Nanobody mutations against a Spirochaetota anti-sigma factor antagonist

Target, an anti-sigma factor antagonist from Spirochaetota (possibly one domain of it): MEEVMGLQTEKKGDIVIIYLQGRLDVHKSLEVEQDINEIIEKGEKNIIFNLKELSYLSSSGLRVFIATLRKLKEINGLLKIAEIQANVAKIFKIVEFDDIFEMYNTTEEALKSF

Starting binder, a 116-residue nanobody: EVQLVESGGGQVETGGSLRLSCQASGSIDSILFIAWFRQRPGKEREFVATIVFMLDIQTYGSSVKGRFTISRDNAKSTVYLQMNSLKPEDTAVYYCYALSEFGESWGQGTQVTVSS

Co-folded model of the target and the binder:
Amino acid sequence: MEEVMGLQTEKKGDIVIIYLQGRLDVHKSLEVEQDINEIIEKGEKNIIFNLKELSYLSSSGLRVFIATLRKLKEINGLLKIAEIQANVAKIFKIVEFDDIFEMYNTTEEALKSF
Amino acid sequence: EVQLVESGGGQVETGGSLRLSCQASGSIDSILFIAWFRQRPGKEREFVATIVFMLDIQTYGSSVKGRFTISRDNAKSTVYLQMNSLKPEDTAVYYCYALSEFGESWGQGTQVTVSS
Repeated sequence: MEEVMGLQTEKKGDIVIIYLQGRLDVHKSLEVEQDINEIIEKGEKNIIFNLKELSYLSSSGLRVFIATLRKLKEINGLLKIAEIQANVAKIFKIVEFDDIFEMYNTTEEALKSF
Repeated sequence: EVQLVESGGGQVETGGSLRLSCQASGSIDSILFIAWFRQRPGKEREFVATIVFMLDIQTYGSSVKGRFTISRDNAKSTVYLQMNSLKPEDTAVYYCYALSEFGESWGQGTQVTVSS
């Protein structure tokens, strides 16, 4: 299911899987945040970020994760993270963000956790 | 960019309390979170606590959970670490850390010494 942009998504029941790919640098982060906000504004509130193909995450990219989590919490939605690569996971582990974000090794595990 | 200045360190007896302060300046609106780290004698720097501004959520390292509380005062651009029930193993240099849109910043550290 491809939307208006390059943001790849897949819907499984009332859950939307958003595939974040490549490098989430400053410029890409702005585009991705806008696309995610449109998905949420259309009524989707149960989201999995699939990070299997995400190779780099900047501080601006991390801001997108934090902002999305806040937005979903405000509407009683959920954000889950699946298949994060070890090099990207380092930014999350510096301050134990695994206490803040629900992280799963596989997308299947994330889906079952709803 | 962001600058951080710690204060409030000192010497205290086992079981006592101290409150550390981390005052932020510069591009403070760009800060995503502020954290405390510490370096105990002969050890690597380790995580103590984090406050994530946008989420208003706090996390703690397992060795300090239940004893330490991180908080902030937005009017003073200051983050606090309230340290209660202090133990000799809490003796360390405590560092304030910020991650912002401009990257990471570290304070110069403040010494905490817990005597028996």

The site was a largely helical face of the target, with hydrophobic I66, L69, I94, V95, F97 and I100 alongside S59, R63, R70 and the loop residue E96. The nanobody met it with all three CDRs and with framework residues F37 and F47. Numbering runs sequentially along each chain rather than by an antibody scheme.

All structures and changes in binding here came from computation, not experiment. A script chose the mutations, and each variant was built on and compared with the baseline, the best design up to that point.

1. T50L and L55N in CDR2, with E101D in CDR3, gave a much poorer predicted binder. In the baseline, T50 rested on target V95, L55 lay against target I66, L69 and R70, and E101 only grazed target S59 and R63. The variant had no reliable pose. A polar amide at 55 plausibly suited that greasy patch badly, but the three effects could not be separated.

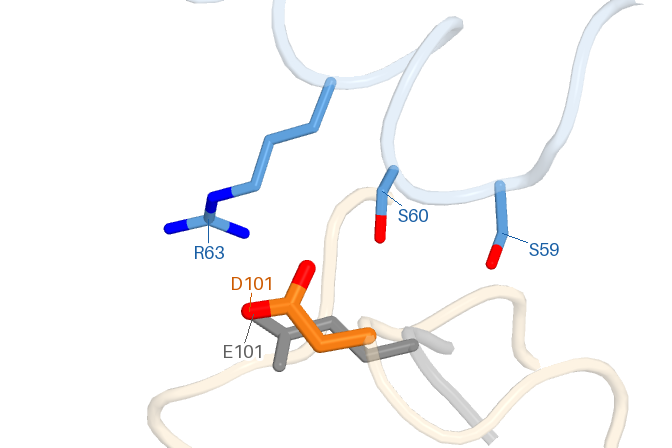
Binder E101D near target S59, S60 and R63, with the old side chain gray, the new one orange and target residues blue. Only one of the repeated predictions is pictured each time, with dashes for its possible hydrogen bonds; the text goes by what most predictions agree on, which may be fewer bonds.

2. With F33Y in CDR1, plus T50E and E101L, the nanobody was a far poorer predicted binder. F33 had sat against target V95 and F97, next to the contact between T50 and V95. No dependable complex emerged. Burying a glutamate against valine is usually costly, which made T50E a reasonable suspect.

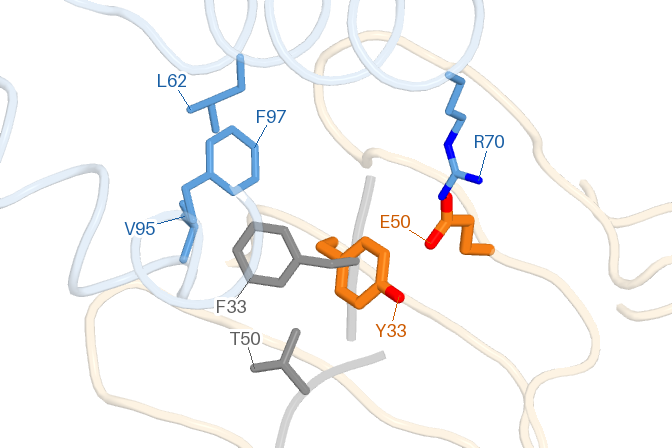
Binder F33Y and T50E with target L62, R70, V95 and F97.

3. M54A in CDR2 and S100L in CDR3 made a much poorer predicted binder. M54 had covered target I66, A67 and R70, whereas alanine only brushed I66 and R70, and binder T50 lost touch with target V95. Binder L100 kept the backbone hydrogen bond to target S59. New contacts, from the E101 backbone to target S60 and from binder F102 to target V26, apparently did not make up for the lost packing.

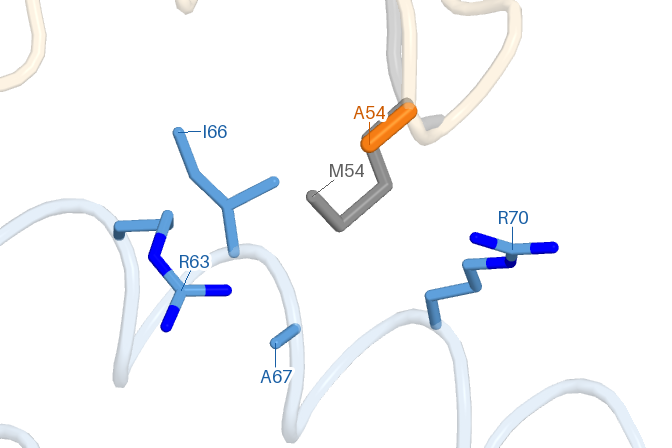
Binder M54A with target R63, I66, A67 and R70.

4. The CDR1 pair L32K and F33Y was a far poorer predicted binder. L32 had leaned on target R63, and F33 on target V95 and F97. The variant could not be placed with confidence. Lysine would have brought a positive charge up to the arginine, so repulsion was one possible cause.

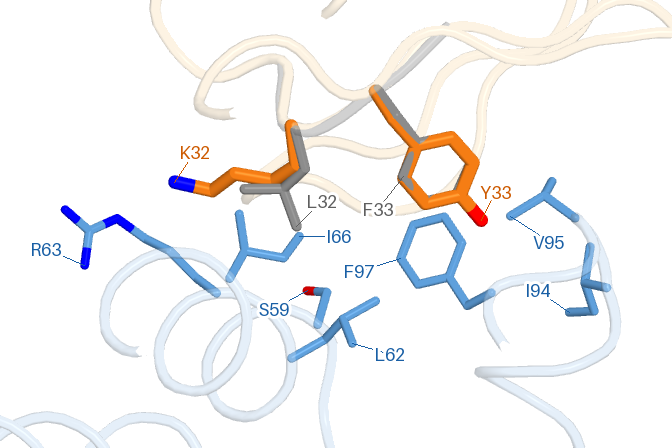
Binder F33Y and L32K overlaid on the baseline pose, with target S59, L62, R63, I66, I94, V95 and F97.

5. Combining L55R with E101G produced a much poorer predicted binder, with no trustworthy pose. Arginine would have put a charge where leucine met target I66 and L69, and next to the like charge of target R70. Glycine also removed the acid near target R63 and may have loosened CDR3.

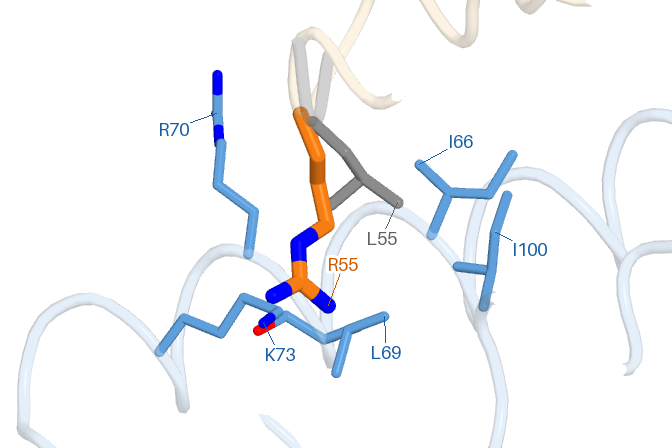
Binder L55R overlaid on the baseline pose, with target I66, L69, R70, K73 and I100.

6. F33Y together with T59N in CDR2 gave a better predicted binder. Tyrosine kept the ring contacts with target V95 and F97. Binder T59 had rested on target I100, while N59 hydrogen-bonded to the backbone of target V95 and E96 and touched D99. An amide is well suited to exposed backbone, although neither mutation was tested alone. Tolerance of Y33 here suggested that its partners had caused the losses in variants 2 and 4. Both mutations entered the baseline.

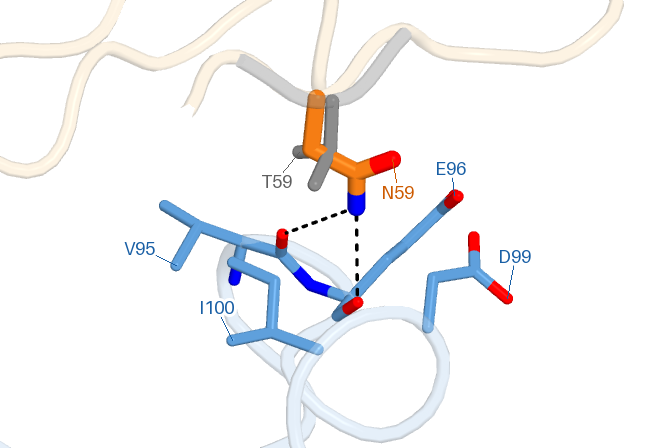
Binder T59N with target V95, E96, D99 and I100.

7. L32E, Y33W and M54D yielded a far poorer predicted binder. In the baseline, L32 and M54 both lay against target R63, with M54 also spanning I66, A67 and R70. Acids might seem to suit those arginines, yet no credible pose was found. The site may have needed nonpolar packing along the arginine stems more than opposite charges, and tryptophan may have crowded target V95 and F97.

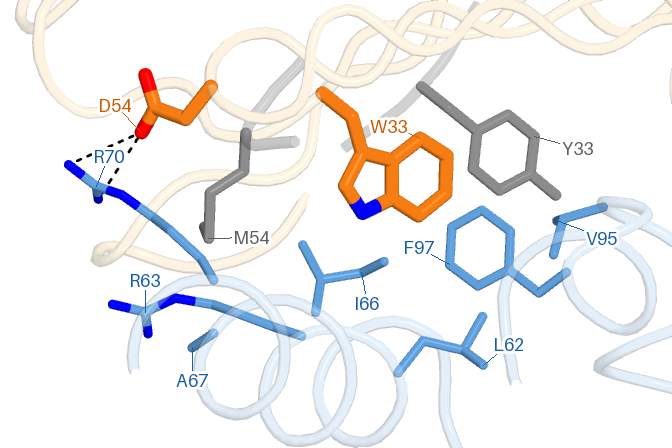
Binder Y33W and M54D with target L62, R63, I66, A67, R70, V95 and F97.

8. The variant carrying Y33L, M54L and E101D was a much poorer predicted binder. L33 still reached target V95 and F97. L54 kept target I66 and A67 and made a backbone hydrogen bond to R70, but no longer covered R63. D101 formed a salt bridge with target R63, in place of E101's packing there and its backbone bond to target S59. Binder N59 also lost its bond to target V95 and its contact with D99. These scattered losses seemingly outweighed the new ion pair.

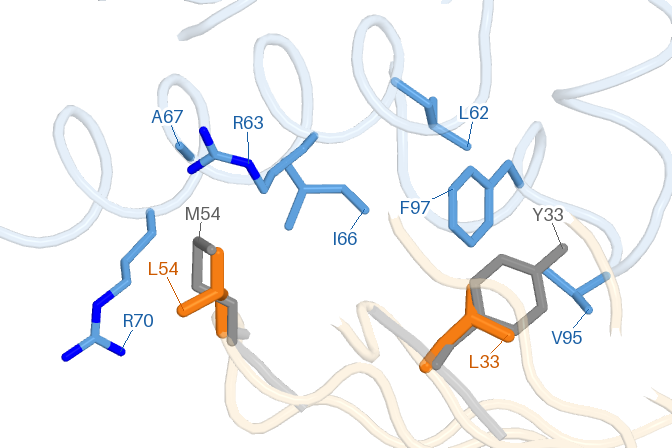
Binder M54L and Y33L with target L62, R63, I66, A67, R70, V95 and F97.

9. A far poorer predicted binder came from L32W with the CDR2 mutations T50A and I57A. Tryptophan reached beyond target R63 to L62 and F97 and hydrogen-bonded to target S59, while Y33 gained a bond to the V95 backbone. However, the alanines gave up the contacts of T50 with target V95 and of I57 with target I100. Binder F37 and F47 also came off V95, and V52 off target F97. The gains around CDR1 appeared to be worth less than this hydrophobic packing.

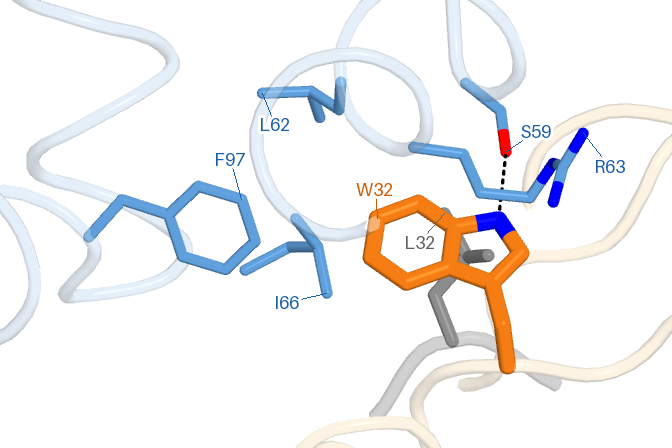
Binder L32W with target S59, L62, R63, I66 and F97.

10. Y33F, I57R and the CDR3 mutation L99R made a much poorer predicted binder, which had no well-defined pose. Binder I57 had rested on target I100, and binder L99 on target S59. Phenylalanine at 33 had been compatible with the starting complex, so the long, charged arginines were the likelier cause.

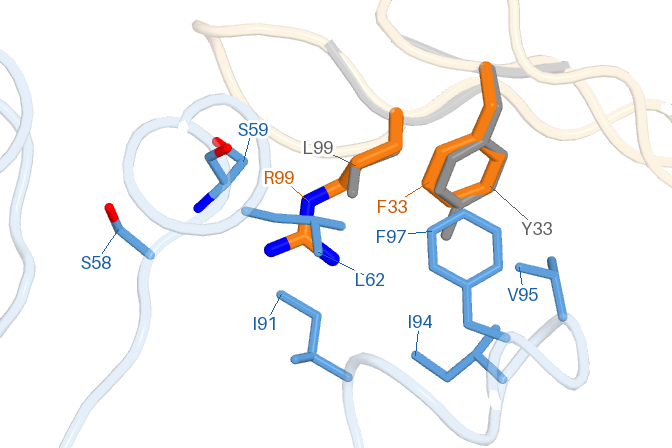
Binder Y33F and L99R overlaid on the baseline pose, with target S58, S59, L62, I91, I94, V95 and F97.

11. With Y33F, V52A and I57L, the result was a far poorer predicted binder. F33 held on to target V95 and F97. In CDR2, valine at 52 had bridged target I66 and F97, but alanine reached only F97, and L57 merely skimmed target K73 and I100. Binder M54 lost target R63, and binder N59 lost its V95 bond and D99 contact. Trimming residue 52 may have left a gap that unsettled the loop.

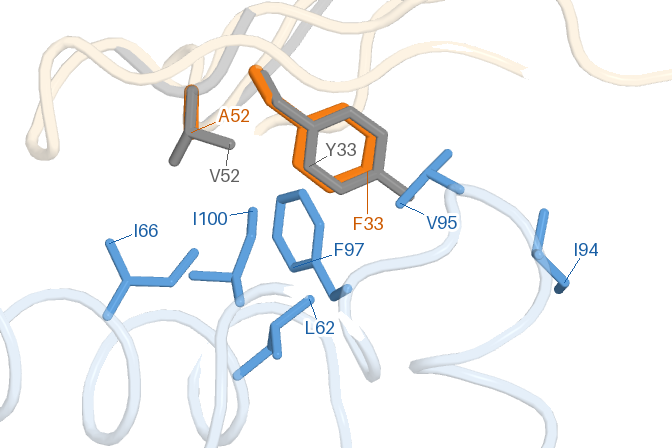
Binder Y33F and V52A with target L62, I66, I94, V95, F97 and I100.

12. N59T paired with L99E was a much poorer predicted binder, and its placement on the target was uncertain. The first mutation removed the amide that bonded to the backbone of target V95 and E96. The second put a charge where leucine had lain against target S59. Since threonine had been accommodated at the start, L99E was the stronger suspect.

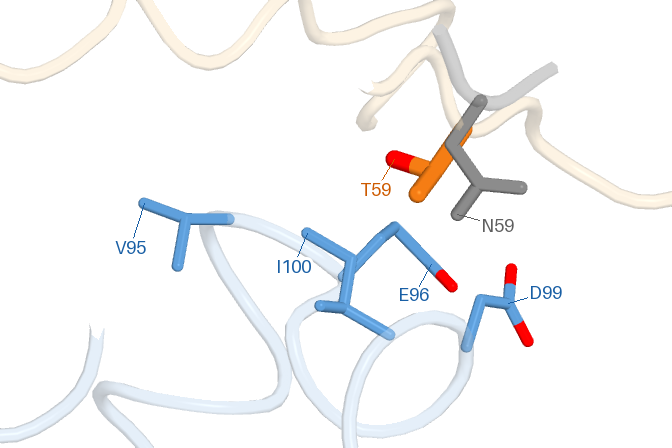
Binder N59T with target V95, E96, D99 and I100.

13. A35P, at the end of CDR1, and L55R gave a far poorer predicted binder without a convincing pose. A35 had only grazed target V95, but proline could have distorted the strand beneath the binding face. As in variant 5, arginine at 55 was probably a poor match for target I66, L69 and R70.

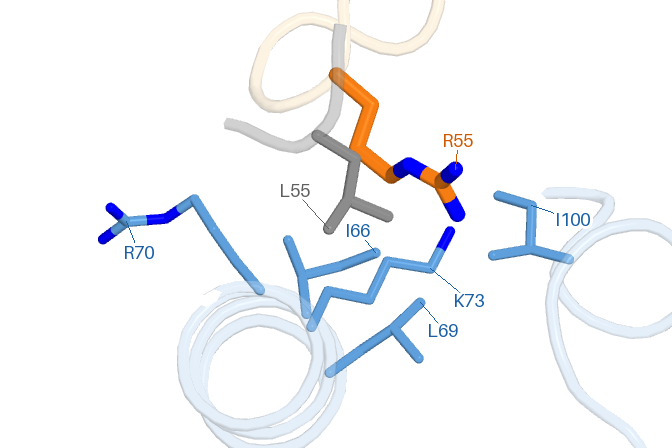
Binder L55R with target I66, L69, R70, K73 and I100.

14. L32F, T50P and M54F resulted in a much poorer predicted binder. No reliable complex was obtained. Rigid rings may have fitted around target R63 and I66 less well than leucine and methionine did, and proline could have disrupted the strand holding residue 50 against target V95.

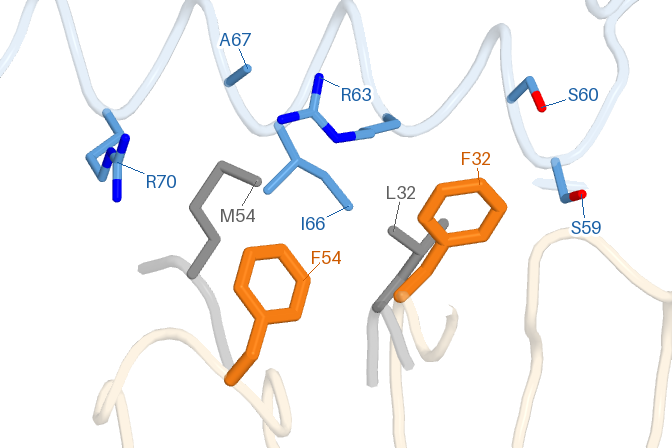
Binder M54F and L32F overlaid on the baseline pose, with target S59, S60, R63, I66, A67 and R70.

15. I57A, N59T and the CDR3 mutation E104G produced a better predicted binder. A57 kept only a slight contact with target I100. Binder T59 lay against I100 and E96 and retained a hydrogen bond to the V95 backbone, though not asparagine's bond to E96 or its contact with D99. Residue 104 had no lasting target contact before or after. The contacts did not clearly explain the gain, and no mutation was isolated. The result did suggest that I57A and N59T were not the main problems in variants 9 and 12. All three mutations were carried forward.

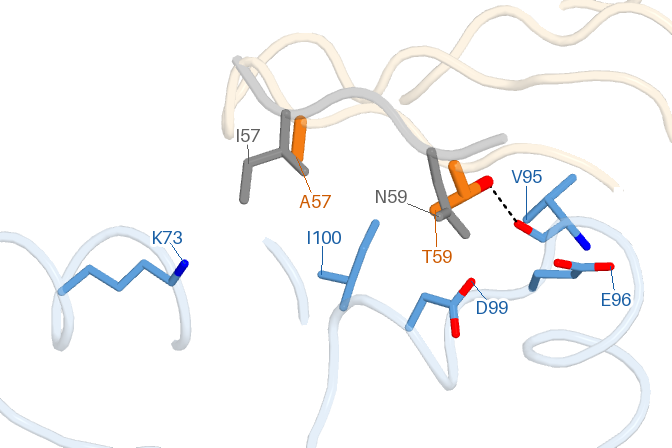
Binder N59T and I57A with target K73, V95, E96, D99 and I100.

16. Y33T with S100K was a far poorer predicted binder. T33 still touched target V95 and F97, and K100 kept the backbone bond to target S59. Binder Y97 gained contacts with target I94 and V95, and E101 made a backbone-to-backbone bond with target S60. However, binder F37 left I94, and binder T59 lost its V95 bond and E96 contact. Removing the ring at 33 may have shifted how the nanobody sat.

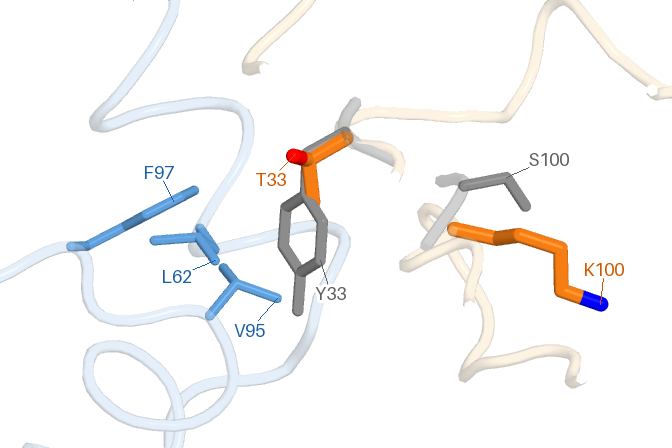
Binder Y33T and S100K with target L62, V95 and F97.

17. M54V, T59Y and E101N made a much poorer predicted binder, with no confident placement. Valine was probably too short to match methionine's reach from target R63 to R70, and tyrosine may have been too bulky beside target V95 and E96. Asparagine could not reproduce the salt bridge that E101 made with target R63 in this baseline.

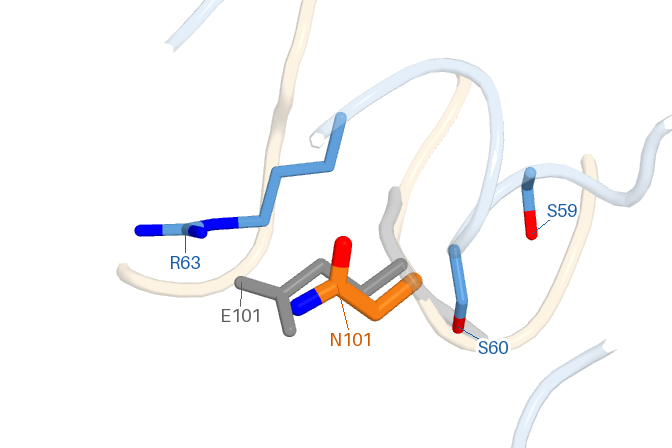
Binder E101N overlaid on the baseline pose, with target S59, S60 and R63.

The best design overall was variant 15, a far better predicted binder than the start, with a confidently modelled interface. Because position 59 had returned to threonine, it differed from the start only by F33Y, I57A and E104G.

Final sequence: EVQLVESGGGQVETGGSLRLSCQASGSIDSILYIAWFRQRPGKEREFVATIVFMLDAQTYGSSVKGRFTISRDNAKSTVYLQMNSLKPEDTAVYYCYALSEFGGSWGQGTQVTVSS

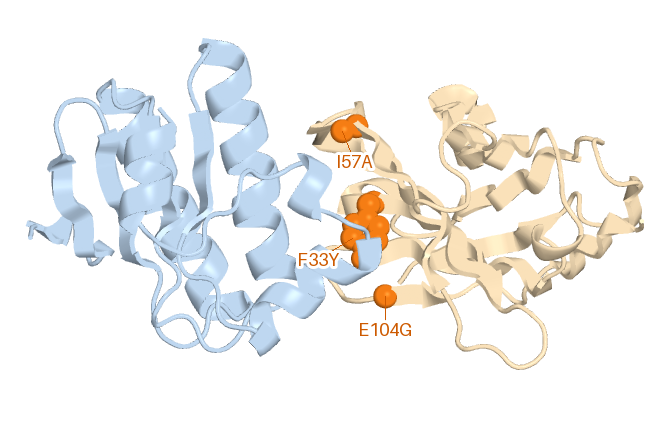
The whole final complex, with the target pale blue, the binder pale orange and side chains that differ from the start as orange spheres.

The predictions favored close, mostly nonpolar coverage of this target, although every variant combined mutations and so each preference is an inference. Target I94, V95 and F97 were best served by an aromatic ring of tyrosine's size at binder position 33, backed by F37, F47 and the compact T50. Along the helix from target R63 to R70, the models preferred aliphatic L32, V52 and L55 and a long, flexible M54.

Polar contacts were favored at the edges. These came from a small hydrogen-bonding residue at binder position 59, threonine or asparagine, against the target V95 backbone, and from CDR3, where L99 rested on target S59, the backbone of S100 and E101 bonded to that end of the helix, and E101 paired with target R63. Binder positions 57 and 104 tolerated small residues.

The predictions argued against charges at binder positions 32, 50, 54, 55 and 99, prolines at 35 and 50, larger rings at 32 and 54, and shortening 52 or 54. Variants that gained new contacts while giving up established packing were poorer predicted binders.